The starting design is a 121-residue nanobody against a bacterial methyltransferase of the FkbM family. None of the binders here has been made or tested, so every structure and binding effect is a prediction.

Target sequence: MISIAKNMLKGVFPGLYRGGQSKKIQIRLEGPHGVLRFEALSPVENHRIANYGDEREFLNFFLSKLIPQDIVFDIGASVGLFSIHAASLLEQGKVIAFEPDFETLERLKFNVKLNKQLTNIHYISWAVSDTQSEATLYTDGASGCAPTLKKQIGRSNAPRGEIKIKTNTLDNALSTGELPLPTALKIDIEGAEILCIKGAQQLLKGEFGRKPRLIFLEAHPDFLKSFNSNVEEVDDIIKKNGYTSIWMRERDNQIHSCYLVN

Starting nanobody: EVQLVESGGGLVQPGGSLRLSCAASGFTVSSFLTGWFRQAPGQEREFVAAIYRTDGITDYSDSAEGRFTISRDNAKNTVYLQMNSLKPEDTGVYFCARIRNLAGGRSDVVWGQGTQVTVSS

In silico complex, binder last:
Amino acid sequence: MISIAKNMLKGVFPGLYRGGQSKKIQIRLEGPHGVLRFEALSPVENHRIANYGDEREFLNFFLSKLIPQDIVFDIGASVGLFSIHAASLLEQGKVIAFEPDFETLERLKFNVKLNKQLTNIHYISWAVSDTQSEATLYTDGASGCAPTLKKQIGRSNAPRGEIKIKTNTLDNALSTGELPLPTALKIDIEGAEILCIKGAQQLLKGEFGRKPRLIFLEAHPDFLKSFNSNVEEVDDIIKKNGYTSIWMRERDNQIHSCYLVN
Amino acid sequence: EVQLVESGGGLVQPGGSLRLSCAASGFTVSSFLTGWFRQAPGQEREFVAAIYRTDGITDYSDSAEGRFTISRDNAKNTVYLQMNSLKPEDTGVYFCARIRNLAGGRSDVVWGQGTQVTVSS
């Protein structure tokens, strides 16, 4: 259900909320070096973009910690809010954006194209997990490939959008040369963050020669329960791998955190 | 048998260009991290450029950035290094490498035999 988003859109964008049709809305946001452009095709997309998805404080903090040479893994990139803002800062670095929902990934790519000066964003379509496997994103996908725009319906049977996806671990991708070593991780995958962390133990221990300098985490306490986990377990694993929490905020049913390498 | 054969080296004047080729056999180049390294006389091998399995992702050393371009032709199973604006300090033997990172900070590297690049007036 999207009652809060619906009420916002009706109050702020009356022309957008029309039954049976969507209107394209061009959205301009302040970036580190000027205006960044997005397009929303639905009320949900507009909500995730137009008001920074109510994540302005977390986004601002995230951007304040990046340096121009960072290699940022945006895990759960969605429609590109964090990826596009980060890429505009990274003069020598790059963003690797992970989004396993094909339709959402196409929306991300579209938004990147609206910012033609950005040539440093790359895309990964497999779901970050603790195993190399195949899964169906929808029917059982809630277990490992938490919500995209297509998954906002939680309890609904919407099986037509079933998407077969692959899962992989960060450790395997790094060891096989699929990806360069990241200097920063941003993790927002709707409860699967515990799987991401468990699949990244070699990376977090520095076994590839370098550890990420920063970990930004959006933890989902309620979703973590369905993975037989909790925020404390995720926090403990990160700290045991030599990280210190330097920033934390609670927002509704989410916890935003930043960890710095020791 | 896994093999890497470099070619395209030679003598060139400062400011000139060369294109190095690395023909691979016994494996598919698109399935591995592949890179170029170079070694000047009396020096250790140093990183020049890498191309990752993910399309479009590459890395360069500070000295190569902006002047060299690594690329791959999957149909020919070959990796290239286009070297422009060559300087005398680019002189050395250039090696192609297949790299797999292992646990514990180890790497599995297969080296080619190398090709000589000499930049002098």

Residues are numbered sequentially along each chain, without an antibody numbering scheme. The nanobody sits where a target helix, ending in Ser175 and Thr176, runs into a loop through Gly177, Glu178, Leu179 and Pro180. Its CDR2 loop lies along this stretch and reaches the target's strand residues Lys94 and His122, while CDR3 meets Ser175, Glu207 and Phe208.

The first trial is N101R in CDR3, where Asn101 shares a backbone hydrogen bond with target Ser175 and rests against Ser175 and Phe208. Is predicted binding preserved in this variant?

Result: Preserved and improved. Arg101 keeps those contacts, hydrogen-bonds to the backbone of target Leu174 and Leu179, and lies against Leu181. Its long side chain probably reaches carbonyl oxygens that asparagine cannot. This variant becomes the baseline, the best design so far, on which new substitutions are made and judged.

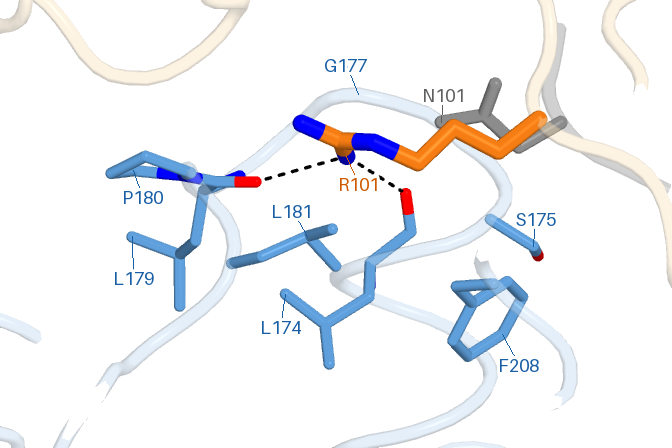
N101R beside target Leu174, Ser175, Leu179, Leu181 and Phe208, with the old side chain gray, the new one orange and target residues blue. Dashes in these pictures mark polar contacts in a single prediction; the text goes by what most predictions agree on, which may be fewer bonds.

Next, R101P replaces that arginine, while A103R changes an alanine that grazes target Glu207. How does the pair affect the modelled bound state?

Result: It is destabilised, and the baseline stands. Pro101 still rests on target Ser175 but loses the hydrogen bonds, and Arg103 only brushes Gln202 and Glu207. Proline has no hydrogen-bond donor, making it the likelier cause, though neither substitution is tried alone.

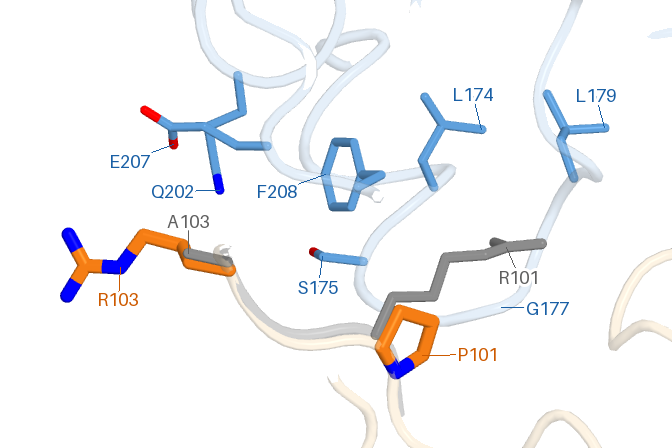
R101P and A103R near target Leu174, Ser175, Leu179, Gln202 and Glu207.

Binder Arg100 only skims target Ser175, and Val109 has no lasting target contact. Are R100P and V109Y likely to make the binder stickier?

Result: No, it is predicted to be far less sticky. The variant cannot be placed reliably on the target, so contacts offer no explanation. Either substitution might disturb the shape of CDR3.

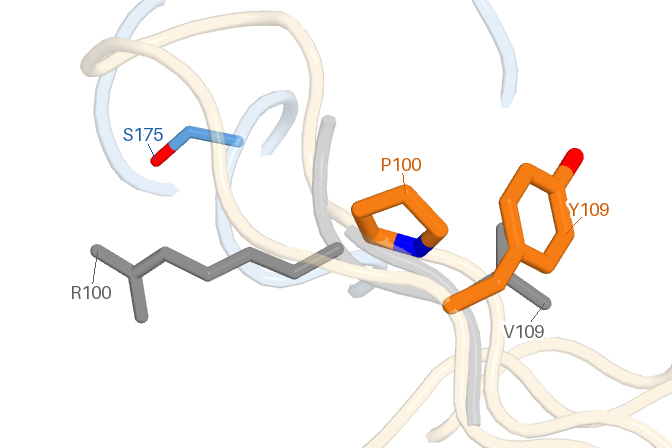
R100P and V109Y laid onto the baseline's pose, with target Ser175.

L33Y changes a CDR1 leucine resting on target Gly177, and G104R changes a glycine whose backbone hydrogen-bonds to that of target Glu207. Is the pair an improvement or a regression in predicted binding?

Result: A large regression. Both contacts survive, leaving the drop unexplained. The larger side chains may crowd their surroundings or strain the loops.

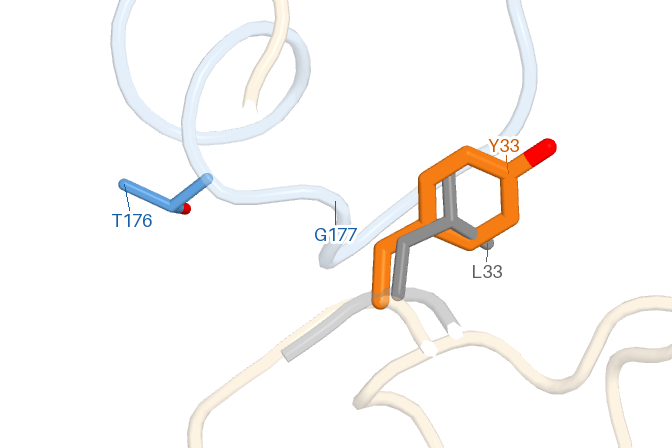
L33Y beside target Thr176 and Gly177.

In CDR2, Tyr52 lies across target Glu178, Leu179 and Pro180. Is predicted binding preserved with Y52N?

Result: No, it is greatly reduced, and no dependable bound arrangement emerges. The aromatic ring probably offers the target loop a broad surface that a small, polar asparagine cannot match.

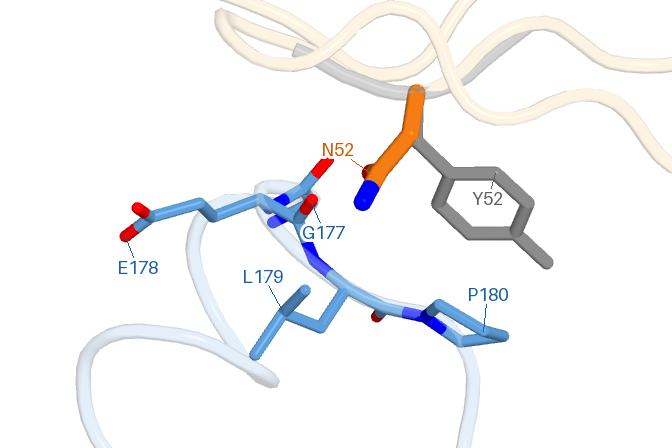
Y52N laid onto the baseline's pose, with target Gly177 through Pro180.

D55P and R106K alter binder residues that make no steady contact with the target. What is their impact on the computed bound state?

Result: It is stabilised, and both join the baseline. Pro55 lightly touches target His122, while Lys106 stays out of steady contact, so the interface explains little. Proline may stiffen CDR2 in a useful shape, but the credit cannot be assigned to either substitution.

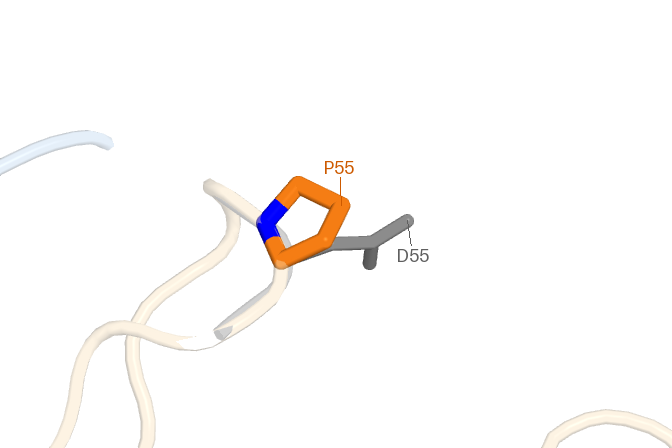
D55P, with no target residue near enough to draw.

Next door, binder Gly56 grazes target His122. Is G56A likely to make the binder stickier?

Result: No, it is expected to be less sticky. Ala56 makes the same faint contact, so the cause may lie within CDR2, whose turn could need backbone angles that glycine adopts most easily.

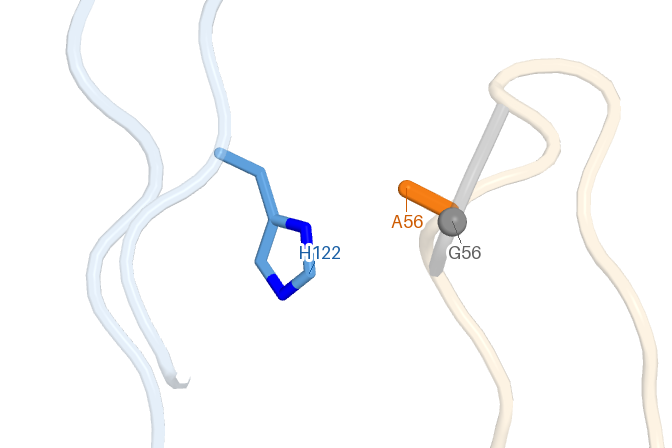
G56A near target His122.

Back in CDR3, Ala103 brushes target Gln202 and Glu207. In predicted binding, is A103G an improvement or a regression?

Result: An improvement, and it is carried forward. Gly103 also grazes target Phe208, and binder Arg53 settles against Thr176. These shifts are modest, but a more flexible CDR3 may let the nanobody seat better.

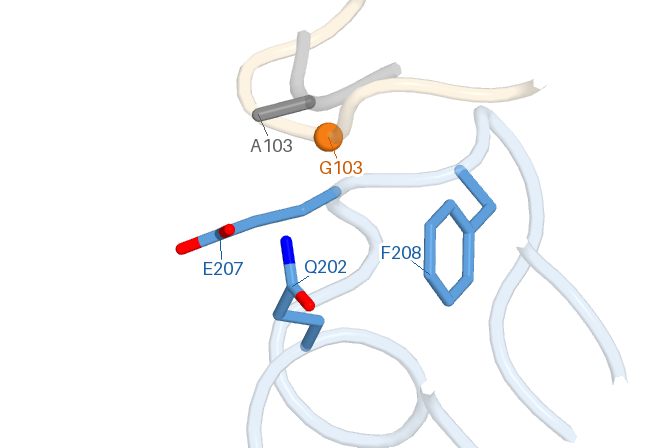
A103G near target Gln202, Glu207 and Phe208.

Binder Arg53 lies along target Thr176 through Glu178, hydrogen-bonding to Thr176 and, backbone to backbone, to Gly177. The backbone of binder Thr58 bonds to target Lys94. Is predicted binding preserved with R53G and T58E?

Result: No, it is reduced. Gly53 bonds to the backbone of target Gly177 and Glu178 but gives up Thr176, which binder Phe32 and Leu33 now meet. Glu58 hardly reaches target Lys94, and binder Asp59 loses its salt bridge to that lysine. Either set of losses could be responsible.

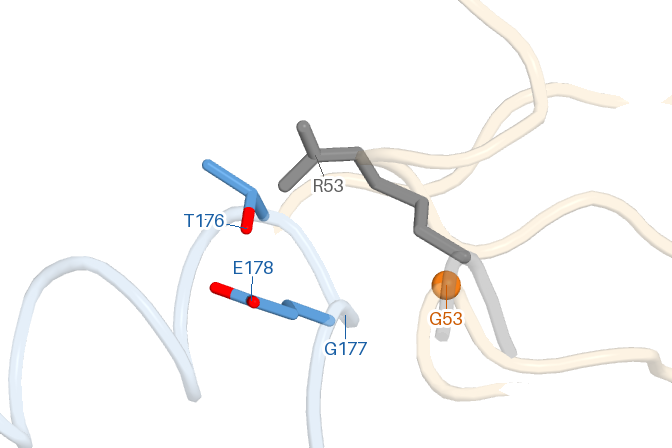
R53G beside target Thr176, Gly177 and Glu178.

R53T replaces the same arginine, while D59W replaces the aspartate paired with target Lys94. How does the modelled bound state respond?

Result: It is strongly destabilised. Thr53 keeps only the backbone bond to target Gly177, and Trp59 trades the salt bridge for contact with Ile71. Binder Thr54 also loses its backbone-to-backbone bond with Glu178, and Arg101 its packing against Ser175. The new hydrophobic contact apparently cannot offset such widespread loosening.

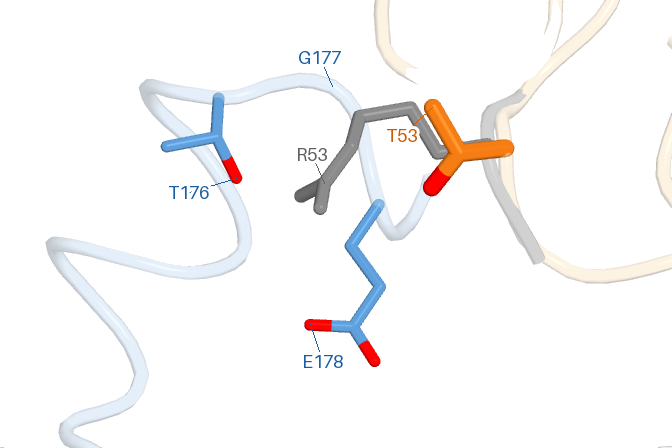
R53T with target Thr176, Gly177 and Glu178.

R53V puts valine where arginine meets target Thr176 through Glu178, and G56D changes the glycine that skims target His122. Is this pair likely to be stickier?

Result: No, it is predicted to be less sticky. Val53 holds on to target Gly177 and Glu178 but misses Thr176, and Asp56 still only skims His122. Valine's short, nonpolar side chain and the loss of glycine's flexibility may both contribute.

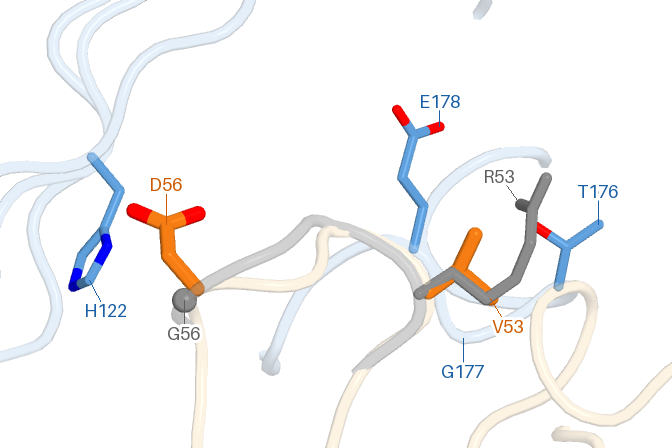
R53V and G56D with target His122 and Thr176 through Glu178.

L33P changes only the binder leucine that rests on target Gly177. Does predicted binding improve or regress?

Result: It regresses sharply. Pro33 still meets Gly177, and binder Arg53 gains a bond to the Thr176 backbone. However, binder Tyr52 loses contact with Glu178, and Arg101 loses hydrogen bonds to Ser175 and Leu179. Proline may distort the support for the neighbouring loops.

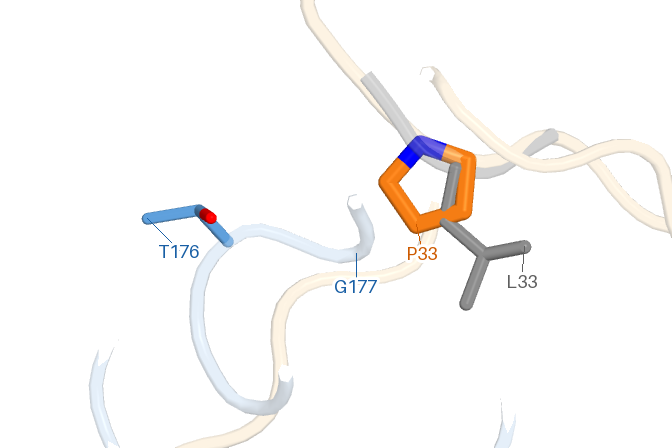
L33P beside target Thr176 and Gly177.

Binder Thr54 sits against target Glu178 and hydrogen-bonds to its backbone through both backbone and side chain. Is predicted binding preserved with T54I?

Result: No, it is much reduced. Ile54 loses the side-chain bond and adds contacts with target Ile124 and Leu179. Binder Ile57 gains contact with Lys94, and Leu102 a bond to Gln202, but Thr58 and Asp59 lose their bonds to Lys94, and Arg53 its packing on Thr176. The extra bulk seems to shift the nanobody out of position.

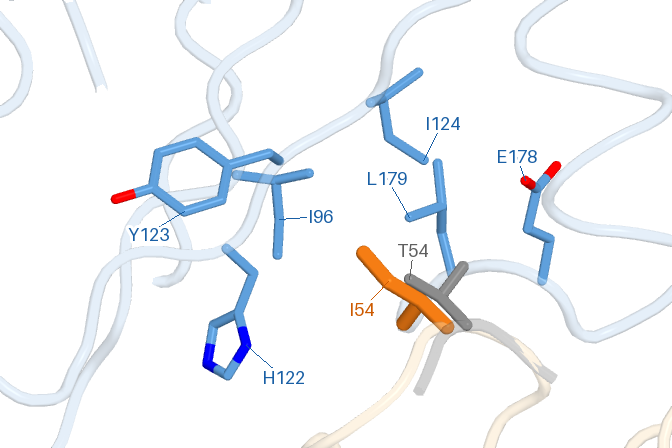
T54I among target Ile96, His122, Ile124, Glu178 and Leu179.

T54A instead shrinks that threonine, removing the hydroxyl that bonds to target Glu178. What does it do to the computed bound state?

Result: It is essentially unaltered, and the baseline keeps Thr54. Ala54 retains the backbone bond and packing with Glu178. The hydroxyl therefore looks dispensable, which points to size as isoleucine's problem.

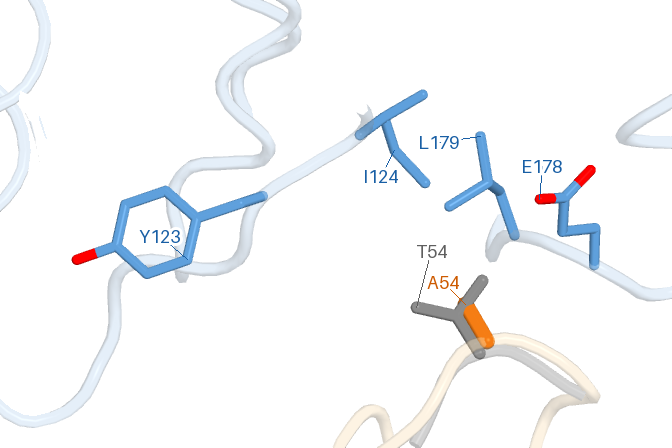
T54A near target Tyr123, Ile124, Glu178 and Leu179.

In CDR3, Leu102 makes glancing contact with target Gln202 and Phe208. Is L102F likely to make the binder stickier?

Result: No, it is expected to be less sticky. Phe102 adds just a faint touch on target Glu207, while binder Gly104 loses its backbone bond to Glu207 and Arg53 its packing on Thr176. The ring may displace the loop without finding a snug site of its own.

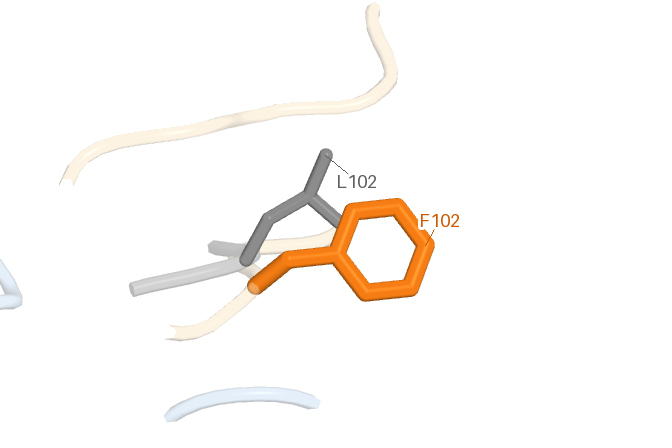
L102F, with no target residue close enough to appear.

R53Y swaps the binder arginine along target Thr176 through Glu178 for an aromatic residue. Is that an improvement or a regression in predicted binding?

Result: A large regression. Tyr53 keeps the contacts with target Gly177 and Glu178 but loses Thr176, as every replacement tried here does. Because this substitution comes alone, it is the clearest sign that arginine's flexible reach to Thr176 matters.

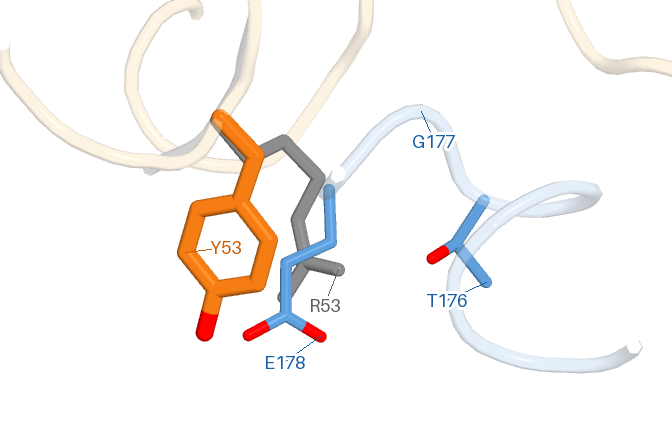
R53Y beside target Thr176, Gly177 and Glu178.

G56Q changes the glycine that brushes target His122, and D59E lengthens the aspartate paired with target Lys94. Is predicted binding preserved?

Result: No, it is reduced. Gln56 still brushes His122, and binder Tyr52 gains contact with Gly177, but Glu59 loses the salt bridge and merely grazes target Ile71 and Pro180. The bridge appears to depend on length as well as charge, although losing Gly56 could also explain the drop.

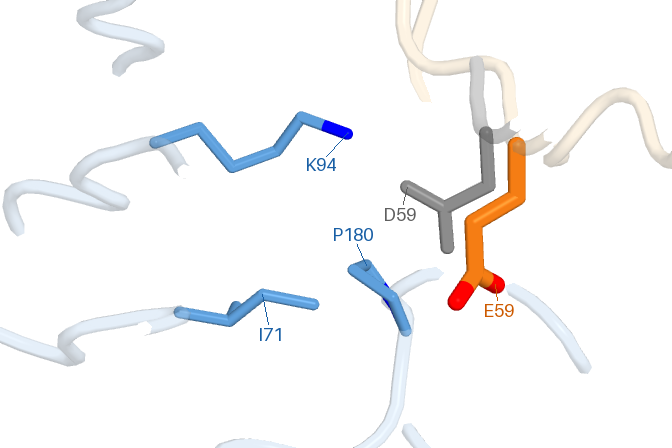
D59E near target Ile71, Lys94 and Pro180.

The best design overall carries D55P, N101R, A103G and R106K. It is predicted to bind far better than the start, with a confidently modelled interface.

Final nanobody: EVQLVESGGGLVQPGGSLRLSCAASGFTVSSFLTGWFRQAPGQEREFVAAIYRTPGITDYSDSAEGRFTISRDNAKNTVYLQMNSLKPEDTGVYFCARIRRLGGGKSDVVWGQGTQVTVSS

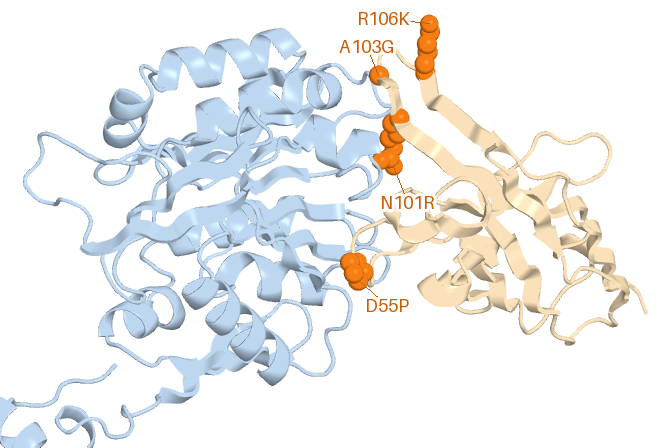
The final complex, with the target pale blue, the binder pale orange and side chains that differ from the start as orange spheres.

The predictions favor a binder that grips the target's helix end and loop, from Leu174 to Leu181, largely through exposed backbone. That calls for long hydrogen-bond donors at binder positions 101 and 53, with Arg101 reaching the backbone of Leu174 and Leu179 and Arg53 reaching Thr176. Around them, the favored binder residues are an aromatic Tyr52 across the loop, Leu33 on Gly177, Ile57 against His122 and Pro180, and a short, acidic Asp59 opposite Lys94.

Elsewhere in the binder, the predictions favor compact residues: threonine or alanine at 54, glycine at 56 and 103, and Gly104 and Gly105 bonding to the backbone of target Glu207. They argue against extra bulk at 54 and 102, and against trading established polar bonds for hydrophobic contact. Proline is accommodated at 55, alongside Lys106, but is best avoided at 33 and probably at 100 and 101.